# A nanobody against the THUMP domain of a tRNA sulfurtransferase

The target is the THUMP domain of the probable tRNA sulfurtransferase from Staphylococcus epidermidis, and the binder is a nanobody. Both chains are numbered sequentially from their first residue.

Target sequence: NEIIQRLSKVYGIKSISPVIKIDKNEEKINQSAIQLSHDFEKGSTFKVDVKRVDKSFRLDTYELQRQVGGAILKENNNITVNVKNPDYEIKIEVRMDAIYIYEKV

Starting nanobody, the first working design: QVQLQESGGGLVQAGGSLRLSCAASGITLSNEFTAWYRQTPGKQRERIAIILSEDLIIYVDSVKGRFTISRDDAKNTMYLQMNSLIPEDTAVYYCNLLELRNGEFENFWGRGTQVTVSS

Every structure and every binding outcome here comes from a computer model's prediction; none was measured in the lab.

## CDR3 against the target's Tyr62 and Val81

Can you tell me whether Leu100Ala + Asn107Asp, both in the nanobody's CDR3, improves or worsens binding to the target?

Result: Worsens it, by prediction, so the starting design stays. Leu100 lies against the target's Tyr62 and Arg66, and the side chain of Asn107 hydrogen-bonds to the backbone of Val81. For the mutant, the model finds no placement reliable enough to read. Alanine is much smaller than leucine, so lost coverage of Tyr62 and Arg66 may contribute, but the two mutations can't be separated.

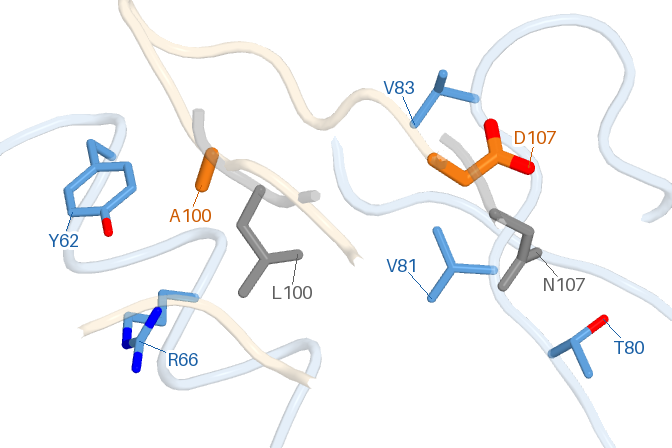
Close-up of Leu100Ala + Asn107Asp with target residues Tyr62, Arg66 and Val81 among those drawn; the old side chains are gray, the new ones orange and the target's blue. Dashes in these pictures mark polar contacts in a single prediction; only those that persist from model to model count as bonds in the text.

Still in CDR3, does binding to the target get worse or better with the Leu98Thr + Glu106His variant?

Result: Worse, most likely, and the working design is unchanged. Leu98 rests on the target's Val81, while Glu106 makes only marginal contact with Lys84. The mutant's own contacts can't be trusted. Threonine is smaller and more polar than leucine, which probably suits a greasy neighbor like Val81 less well. The histidine's share is unknown.

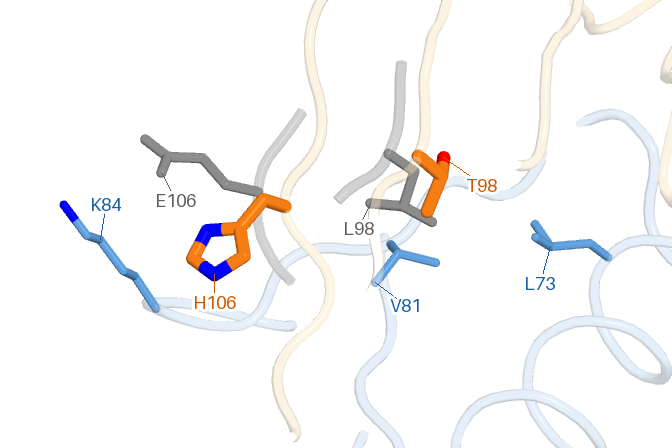
Close-up of Leu98Thr + Glu106His with target residues Leu73, Val81 and Lys84.

## CDR2 and CDR3 around Lys74 and Gln65

Say we engineer Leu56Asp in CDR2 + Phe105Trp in CDR3 into the binder. Gain, loss, or no real change in binding?

Result: Gain, and a large one by prediction; this mutant becomes the working design. Leu56 only lies against the target's Lys74, whereas Asp56 keeps that contact and adds a salt bridge. Opposite charges plausibly make this a better match. Trp105 stays on Gln65 and Val81, picks up Gly69 and gives up Val83. The pair was tested together, so neither mutation earns the credit alone.

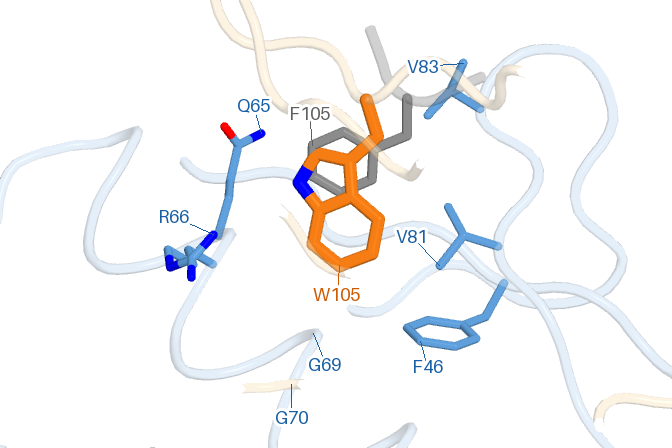
Close-up of Phe105Trp with target residues including Gln65, Gly69, Val81 and Val83.

Can you tell me whether Ile58Met in CDR2 + Leu98Val in CDR3 improves or worsens binding?

Result: Neither; it looks neutral in the model, and the working design stays. Met58 covers the target's Lys74 much as Ile58 does. Val98 no longer holds Val81 steadily, and the backbone hydrogen bond from Gly103 to Gln65 goes too, while Trp105 gains contact with Arg66. Perhaps one flexible, greasy side chain simply replaces another at position 58; the CDR3 changes show no clear net effect.

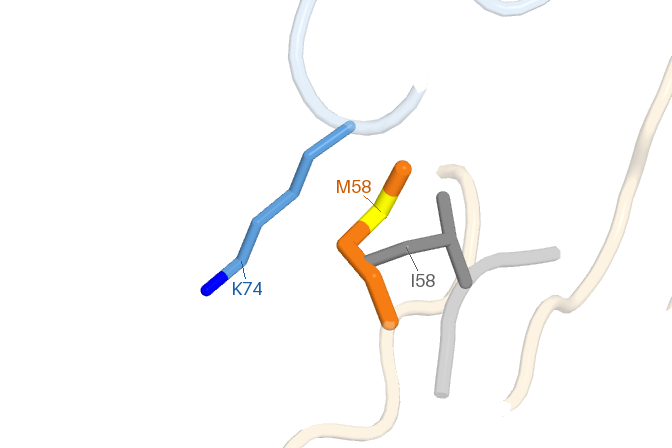
Close-up of Ile58Met with target residue Lys74.

What about Leu52Arg in CDR2 + Leu100Lys in CDR3: does binding to the target get worse or better?

Result: Worse, most likely, and by a wide margin; the mutant is dropped. Leu52 sits on the target's Gly70 and Lys74, and Leu100 on Tyr62, Gln65 and Arg66. The predicted complex is too uncertain to show where the new side chains go. Both mutations bring positive charge towards a surface that already carries Arg66 and Lys74, so repulsion is a reasonable suspect.

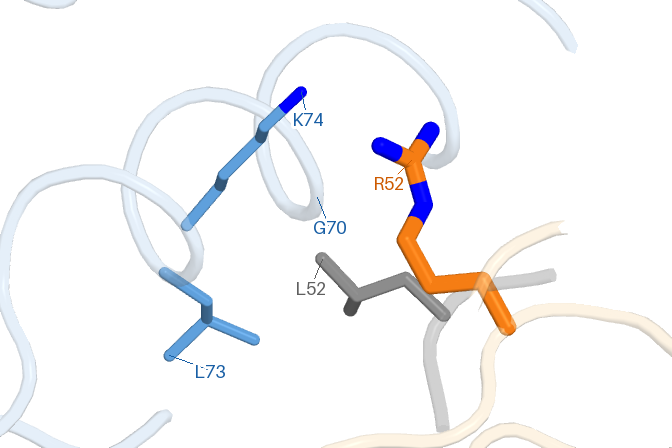
Close-up of Leu52Arg with target residues Gly70, Leu73 and Lys74.

## All three loops, from Arg66 to Lys74

Say we engineer Glu32Asp in CDR1 + Asp56Trp in CDR2 + Gly103Thr in CDR3. Gain, loss, or no real change?

Result: Loss, and a large one by prediction; the working design keeps its residues. Glu32 has little contact with the target's Arg66, Asp56 forms the salt bridge with Lys74, and Gly103 hydrogen-bonds through its backbone to Gln65. No dependable arrangement emerges for the mutant. Tryptophan has no negative charge to offer Lys74, which may matter, but three mutations share the blame.

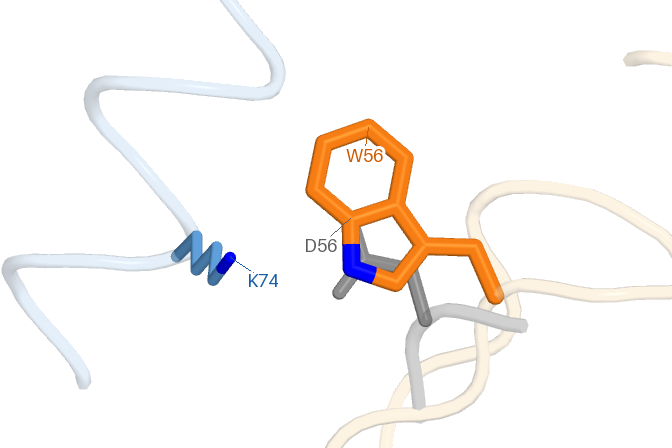
Close-up of Asp56Trp with target residue Lys74.

Can you tell me whether Asn31Gly in CDR1 + Trp105Phe in CDR3 improves or worsens binding?

Result: Neither; the prediction is about level, and the mutant is not carried forward. Gly31 keeps the backbone hydrogen bond to the target's Arg66, as a bond that doesn't use the side chain can. Phe105 touches the same residues as Trp105: Gln65, Gly69 and Val81. Either aromatic ring seems able to serve here.

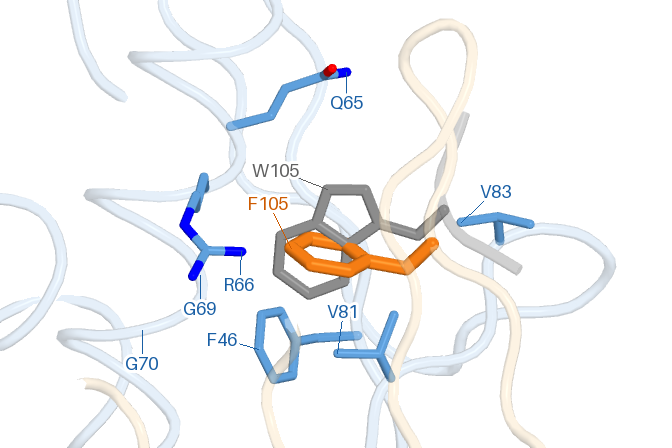
Close-up of Trp105Phe with target residues including Gln65, Gly69 and Val81.

Now take Leu29Ile in CDR1 + Ile58Arg in CDR2 + Gly103Arg in CDR3. Does binding get worse or better?

Result: Better, most likely, and this mutant becomes the working design. Yet the contacts don't clearly say why. Residue 29 has no steady contact with the target before or after. Arg58 still lies along Lys74, Arg103 loses the backbone bond to Gln65 without a steady replacement, and Trp105 gains Arg66. The improvement belongs to the set of three.

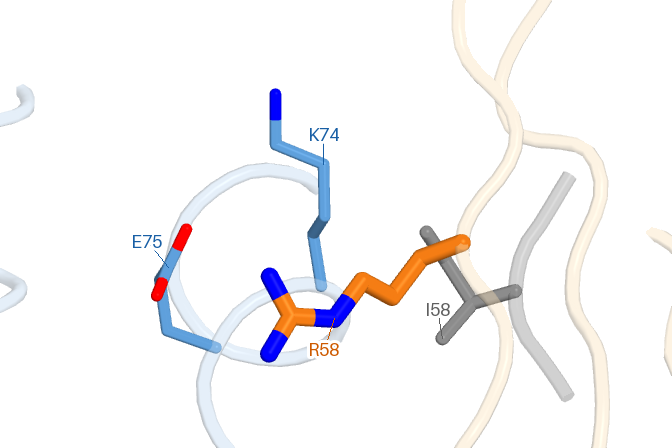
Close-up of Ile58Arg with target residues Lys74 and Glu75.

## CDR3 and CDR1 on either side of Arg66

Say we engineer Leu98Phe + Leu100His, both in CDR3, into the binder. Gain, loss, or no real change?

Result: Loss, predicted to be large, and the working design stands. Before the change, Leu98 covers the target's Val81 and Leu100 covers Tyr62 and Arg66. Afterwards the model is too unsure for contacts to be read. One possibility is that phenylalanine is too bulky for the space leucine fills, though the more polar histidine could equally be at fault.

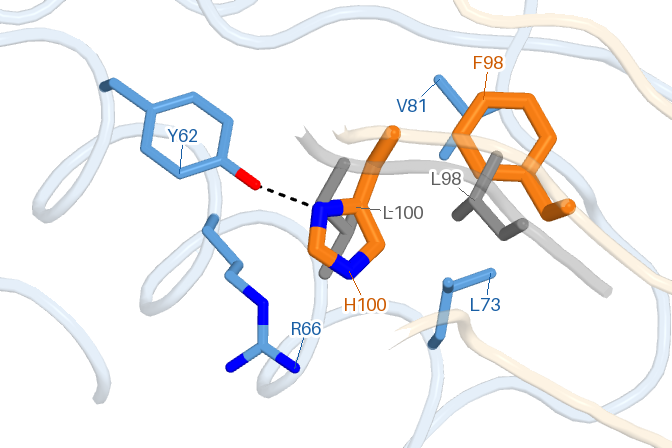
Close-up of Leu98Phe + Leu100His with target residues Tyr62, Arg66, Leu73 and Val81.

Can you tell me whether Glu32Asp + Phe33Ser, neighbors in CDR1, improves or worsens binding?

Result: Worsens it, far so by prediction; the mutant is set aside. Phe33 spreads over the target's Arg66, Gly70 and Leu73, while Glu32 contributes little. No trustworthy interface is predicted afterwards. Serine is small and polar, so it likely can't cover what the phenylalanine ring covers. The milder Glu32Asp change keeps the negative charge, but its effect isn't isolated.

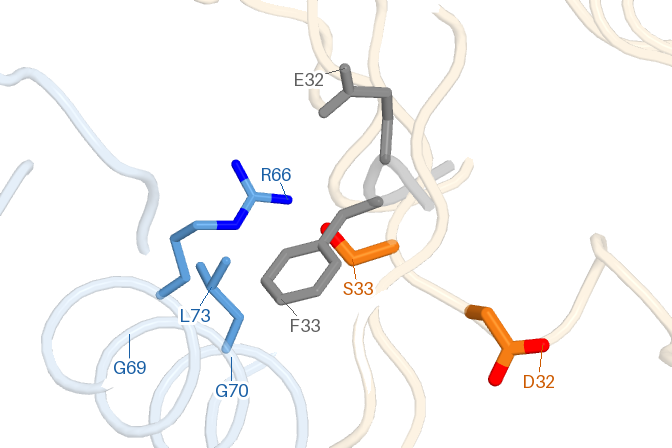
Close-up of Glu32Asp + Phe33Ser with target residues Arg66, Gly69, Gly70 and Leu73.

Does binding get worse or better with Asn31Gly in CDR1 + Leu100Ile in CDR3?

Result: Better, most likely, so this pair enters the working design. The gain comes despite some losses: Gly31 drops the backbone bond to the target's Arg66, and Ile100 keeps Arg66 but not Tyr62. Asn107 gains a hydrogen bond to Thr80. Isoleucine preserves the greasy character of leucine, which may be why the swap is tolerated, but the contacts don't fully explain an improvement.

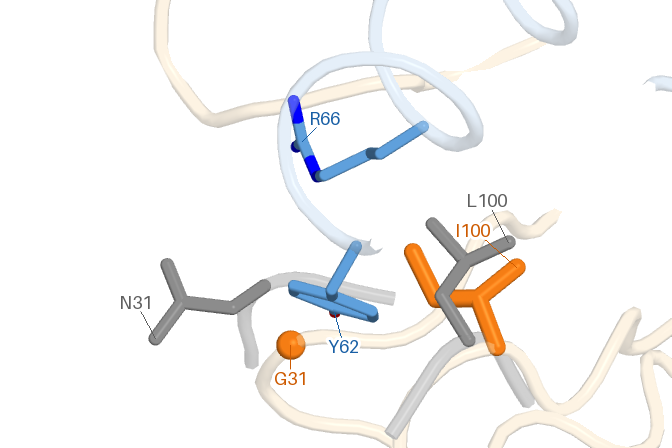
Close-up of Asn31Gly + Leu100Ile with target residues Tyr62 and Arg66.

## CDR2 and CDR3, from Gly70 to Val83

Say we engineer Leu52Pro in CDR2 + Arg103Lys in CDR3. Gain, loss, or no real change?

Result: Loss, a large one in the model, and the working design is kept. Pro52 retains the backbone hydrogen bond to the target's Arg66 but no longer covers Gly70 and Lys74. Lys103 leaves Tyr62 and only grazes Val83. Proline's smaller, rigid side chain probably fills the space less well than leucine, though Lys103 may add to the damage.

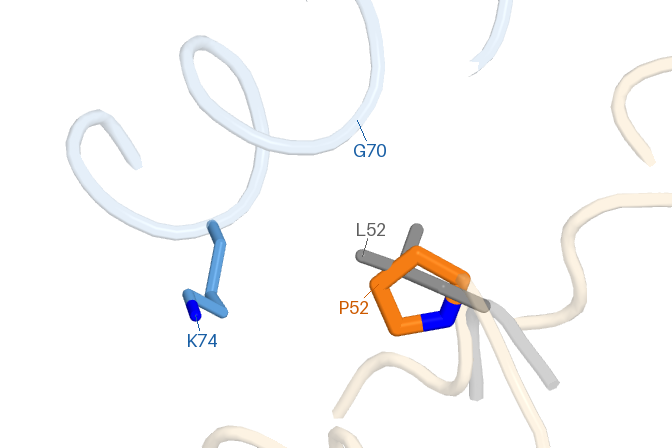
Close-up of Leu52Pro with target residues Gly70 and Lys74.

Can you tell me whether Asp56Leu in CDR2 + Leu98Met + Arg103Tyr in CDR3 improves or worsens binding?

Result: Worsens it, far so by prediction, and nothing is carried forward. The working design has Asp56 paired with the target's Lys74, Leu98 against Val81 and Arg103 against Tyr62. The mutant yields no interface worth interpreting. Leucine at 56 cannot form a salt bridge, a likely cost, but the three mutations can't be told apart.

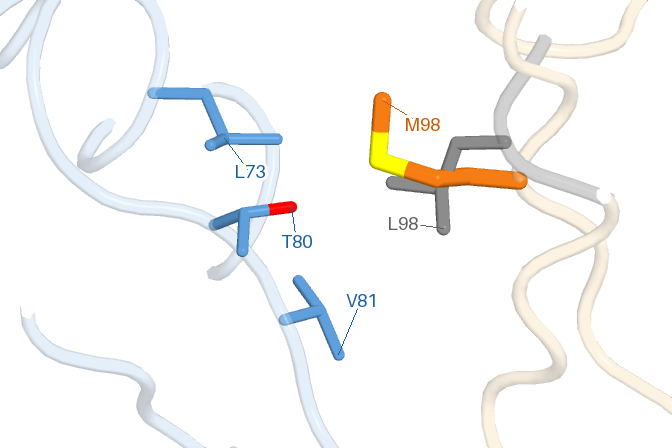
Close-up of Leu98Met with target residues Leu73, Thr80 and Val81.

What of Ile50Asp in CDR2 + Trp105Asp in CDR3: does binding get worse or better?

Result: Worse, most likely, and much worse; the working design is untouched. Ile50 rests on the target's Leu73, and Trp105 spans Gln65, Arg66, Val81 and Val83. The mutant's placement is left unresolved. Aspartate is small and charged, a poor expected partner for leucine and valine, and here it replaces two greasy side chains at once.

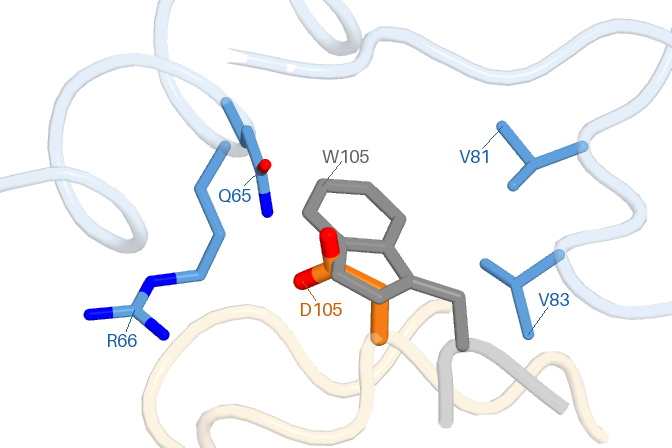
Close-up of Trp105Asp with target residues Gln65, Arg66, Val81 and Val83.

## Phe33 and its surroundings

Say we engineer Phe33Ser in CDR1 + Glu104Tyr in CDR3. Gain, loss, or no real change?

Result: Loss, again large by prediction, so the mutant is not kept. This time the contacts can be read. Ser33 has no steady hold on the target, and nearby Arg47 and Ile50 both come off Leu73; Arg47 also loses its bond to the backbone of Ile79. Residue 104 makes only slight contact either way. The missing aromatic bulk is the likelier problem.

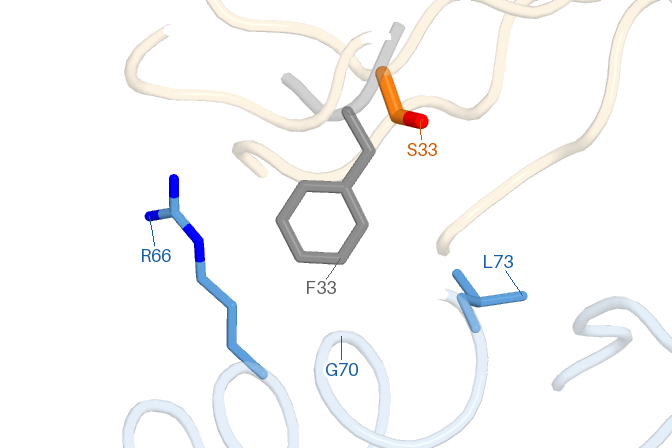
Close-up of Phe33Ser with target residues Arg66, Gly70 and Leu73.

Can you tell me whether Phe33Val in CDR1 + Leu52Tyr in CDR2 improves or worsens binding?

Result: Worsens it, with a large predicted drop, and the working design remains. Val33 is greasy but small, and it loses the target's Arg66, Gly70 and Leu73. Tyr52 still covers Gly70 and Lys74, and now bonds to the backbone of Arg66 through its side chain. Since position 52 keeps most of its contacts, the shortened residue 33 is the stronger suspect, not a proven one.

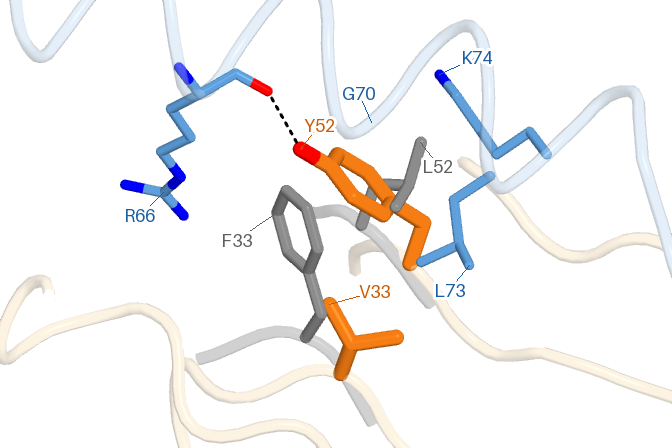
Close-up of Phe33Val + Leu52Tyr with target residues Arg66, Gly70, Leu73 and Lys74.

## CDR3 and CDR2 beside the target's charged residues

Does binding get worse or better with Ile100Pro + Arg103Lys, both in CDR3?

Result: Most likely neither, and the working design stays. Pro100 still sits on the target's Arg66. Lys103 gives up Tyr62 for a glancing touch on Val83, but the binder's Arg101 moves onto Tyr62, which may compensate. Arg103Lys also appeared beside Leu52Pro, where the predicted loss was large; its tolerance here shifts suspicion towards Pro52.

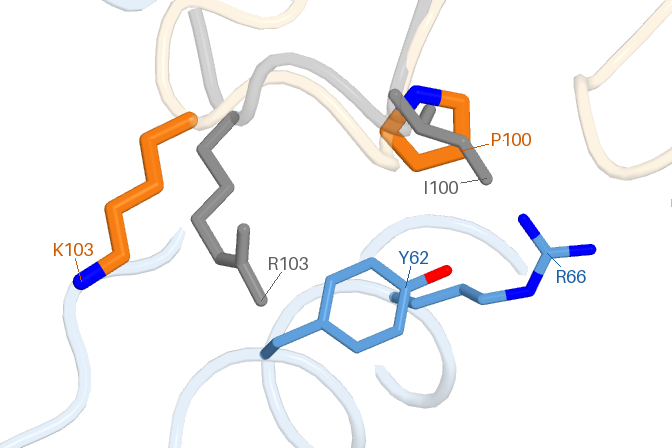
Close-up of Ile100Pro + Arg103Lys with target residues Tyr62 and Arg66.

Say we engineer Leu52Phe + Ser53Asn in CDR2 + Ile100Arg in CDR3. Gain, loss, or no real change?

Result: Loss, and a large one by prediction; the mutant is dropped. Arg100 stays on the target's Arg66, placing two positive charges close together, a plausible source of repulsion. Phe52 loses the backbone bond to Arg66, while Phe33 and Arg47 also lose contacts. Arg103 gains a hydrogen bond to Tyr62, evidently not enough to offset the rest.

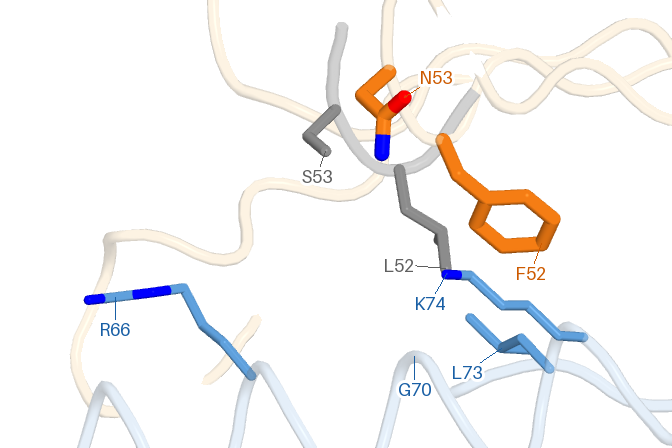
Close-up of Leu52Phe + Ser53Asn with target residues Arg66, Gly70, Leu73 and Lys74.

Can you tell me whether Phe33Leu in CDR1 + Arg58Lys in CDR2 improves or worsens binding?

Result: Worsens it, by prediction, and the working design holds. Leu33 merely brushes the target's Leu73, losing Arg66 and Gly70. Lys58 still covers Lys74 but no longer pairs with Glu75, although lysine is also positive. Leucine lacks phenylalanine's ring, which may explain part of the loss; the mutations aren't separated.

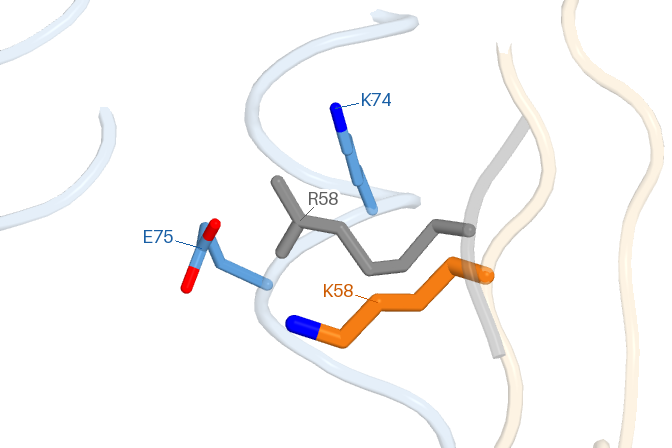
Close-up of Arg58Lys with target residues Lys74 and Glu75.

## The best design and what this target wants

The best design overall is the Asn31Gly + Leu100Ile mutant, which also carries Leu56Asp, Phe105Trp, Leu29Ile, Ile58Arg and Gly103Arg. Its binding is predicted to be far better than the starting design's.

Best design: QVQLQESGGGLVQAGGSLRLSCAASGITISGEFTAWYRQTPGKQRERIAIILSEDDIRYVDSVKGRFTISRDDAKNTMYLQMNSLIPEDTAVYYCNLLEIRNREWENFWGRGTQVTVSS

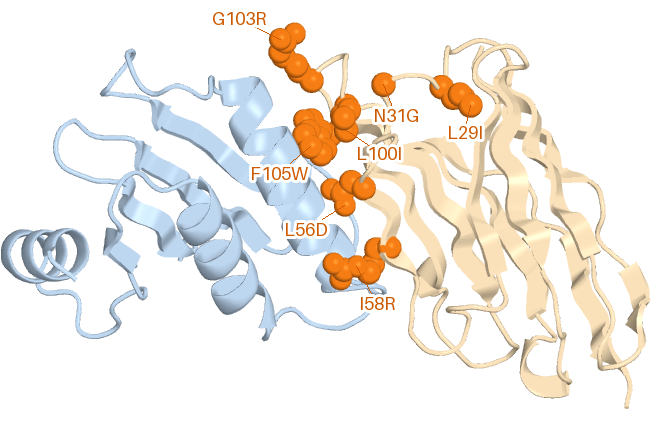
The whole final complex, with the target pale blue, the binder pale orange and the side chains that differ from the start shown as orange spheres.

The predictions favor a greasy core flanked by well-placed charge. At position 33, they favor phenylalanine over the target's Arg66, Gly70 and Leu73; serine, valine and leucine all appear in losing mutants. Position 52 favors leucine, since arginine, proline, tyrosine and phenylalanine each come with a large loss, always in company.

At position 100, leucine, isoleucine and even proline are workable beside Arg66, while mutants with alanine, histidine or a positive charge do worse. Position 105 favors a large aromatic, tryptophan or phenylalanine, and aspartate looks unwelcome. Leucine at 98 is a sensible default: valine appears in a neutral mutant, but threonine, phenylalanine and methionine appear in losing ones.

For charge, aspartate at 56 suits Lys74, and arginine at 58 can reach Glu75. Arginine at 103 can meet Tyr62, though lysine is tolerated in one pairing. In the framework, Arg47 bonds to the backbone of Leu73, Asn76 and Ile79, and is worth preserving. What to avoid, on these predictions, is new positive charge facing Arg66, small or polar residues in the greasy core, and loss of the negative charge facing Lys74. Because the mutations were tested in groups, these remain leanings, not rules.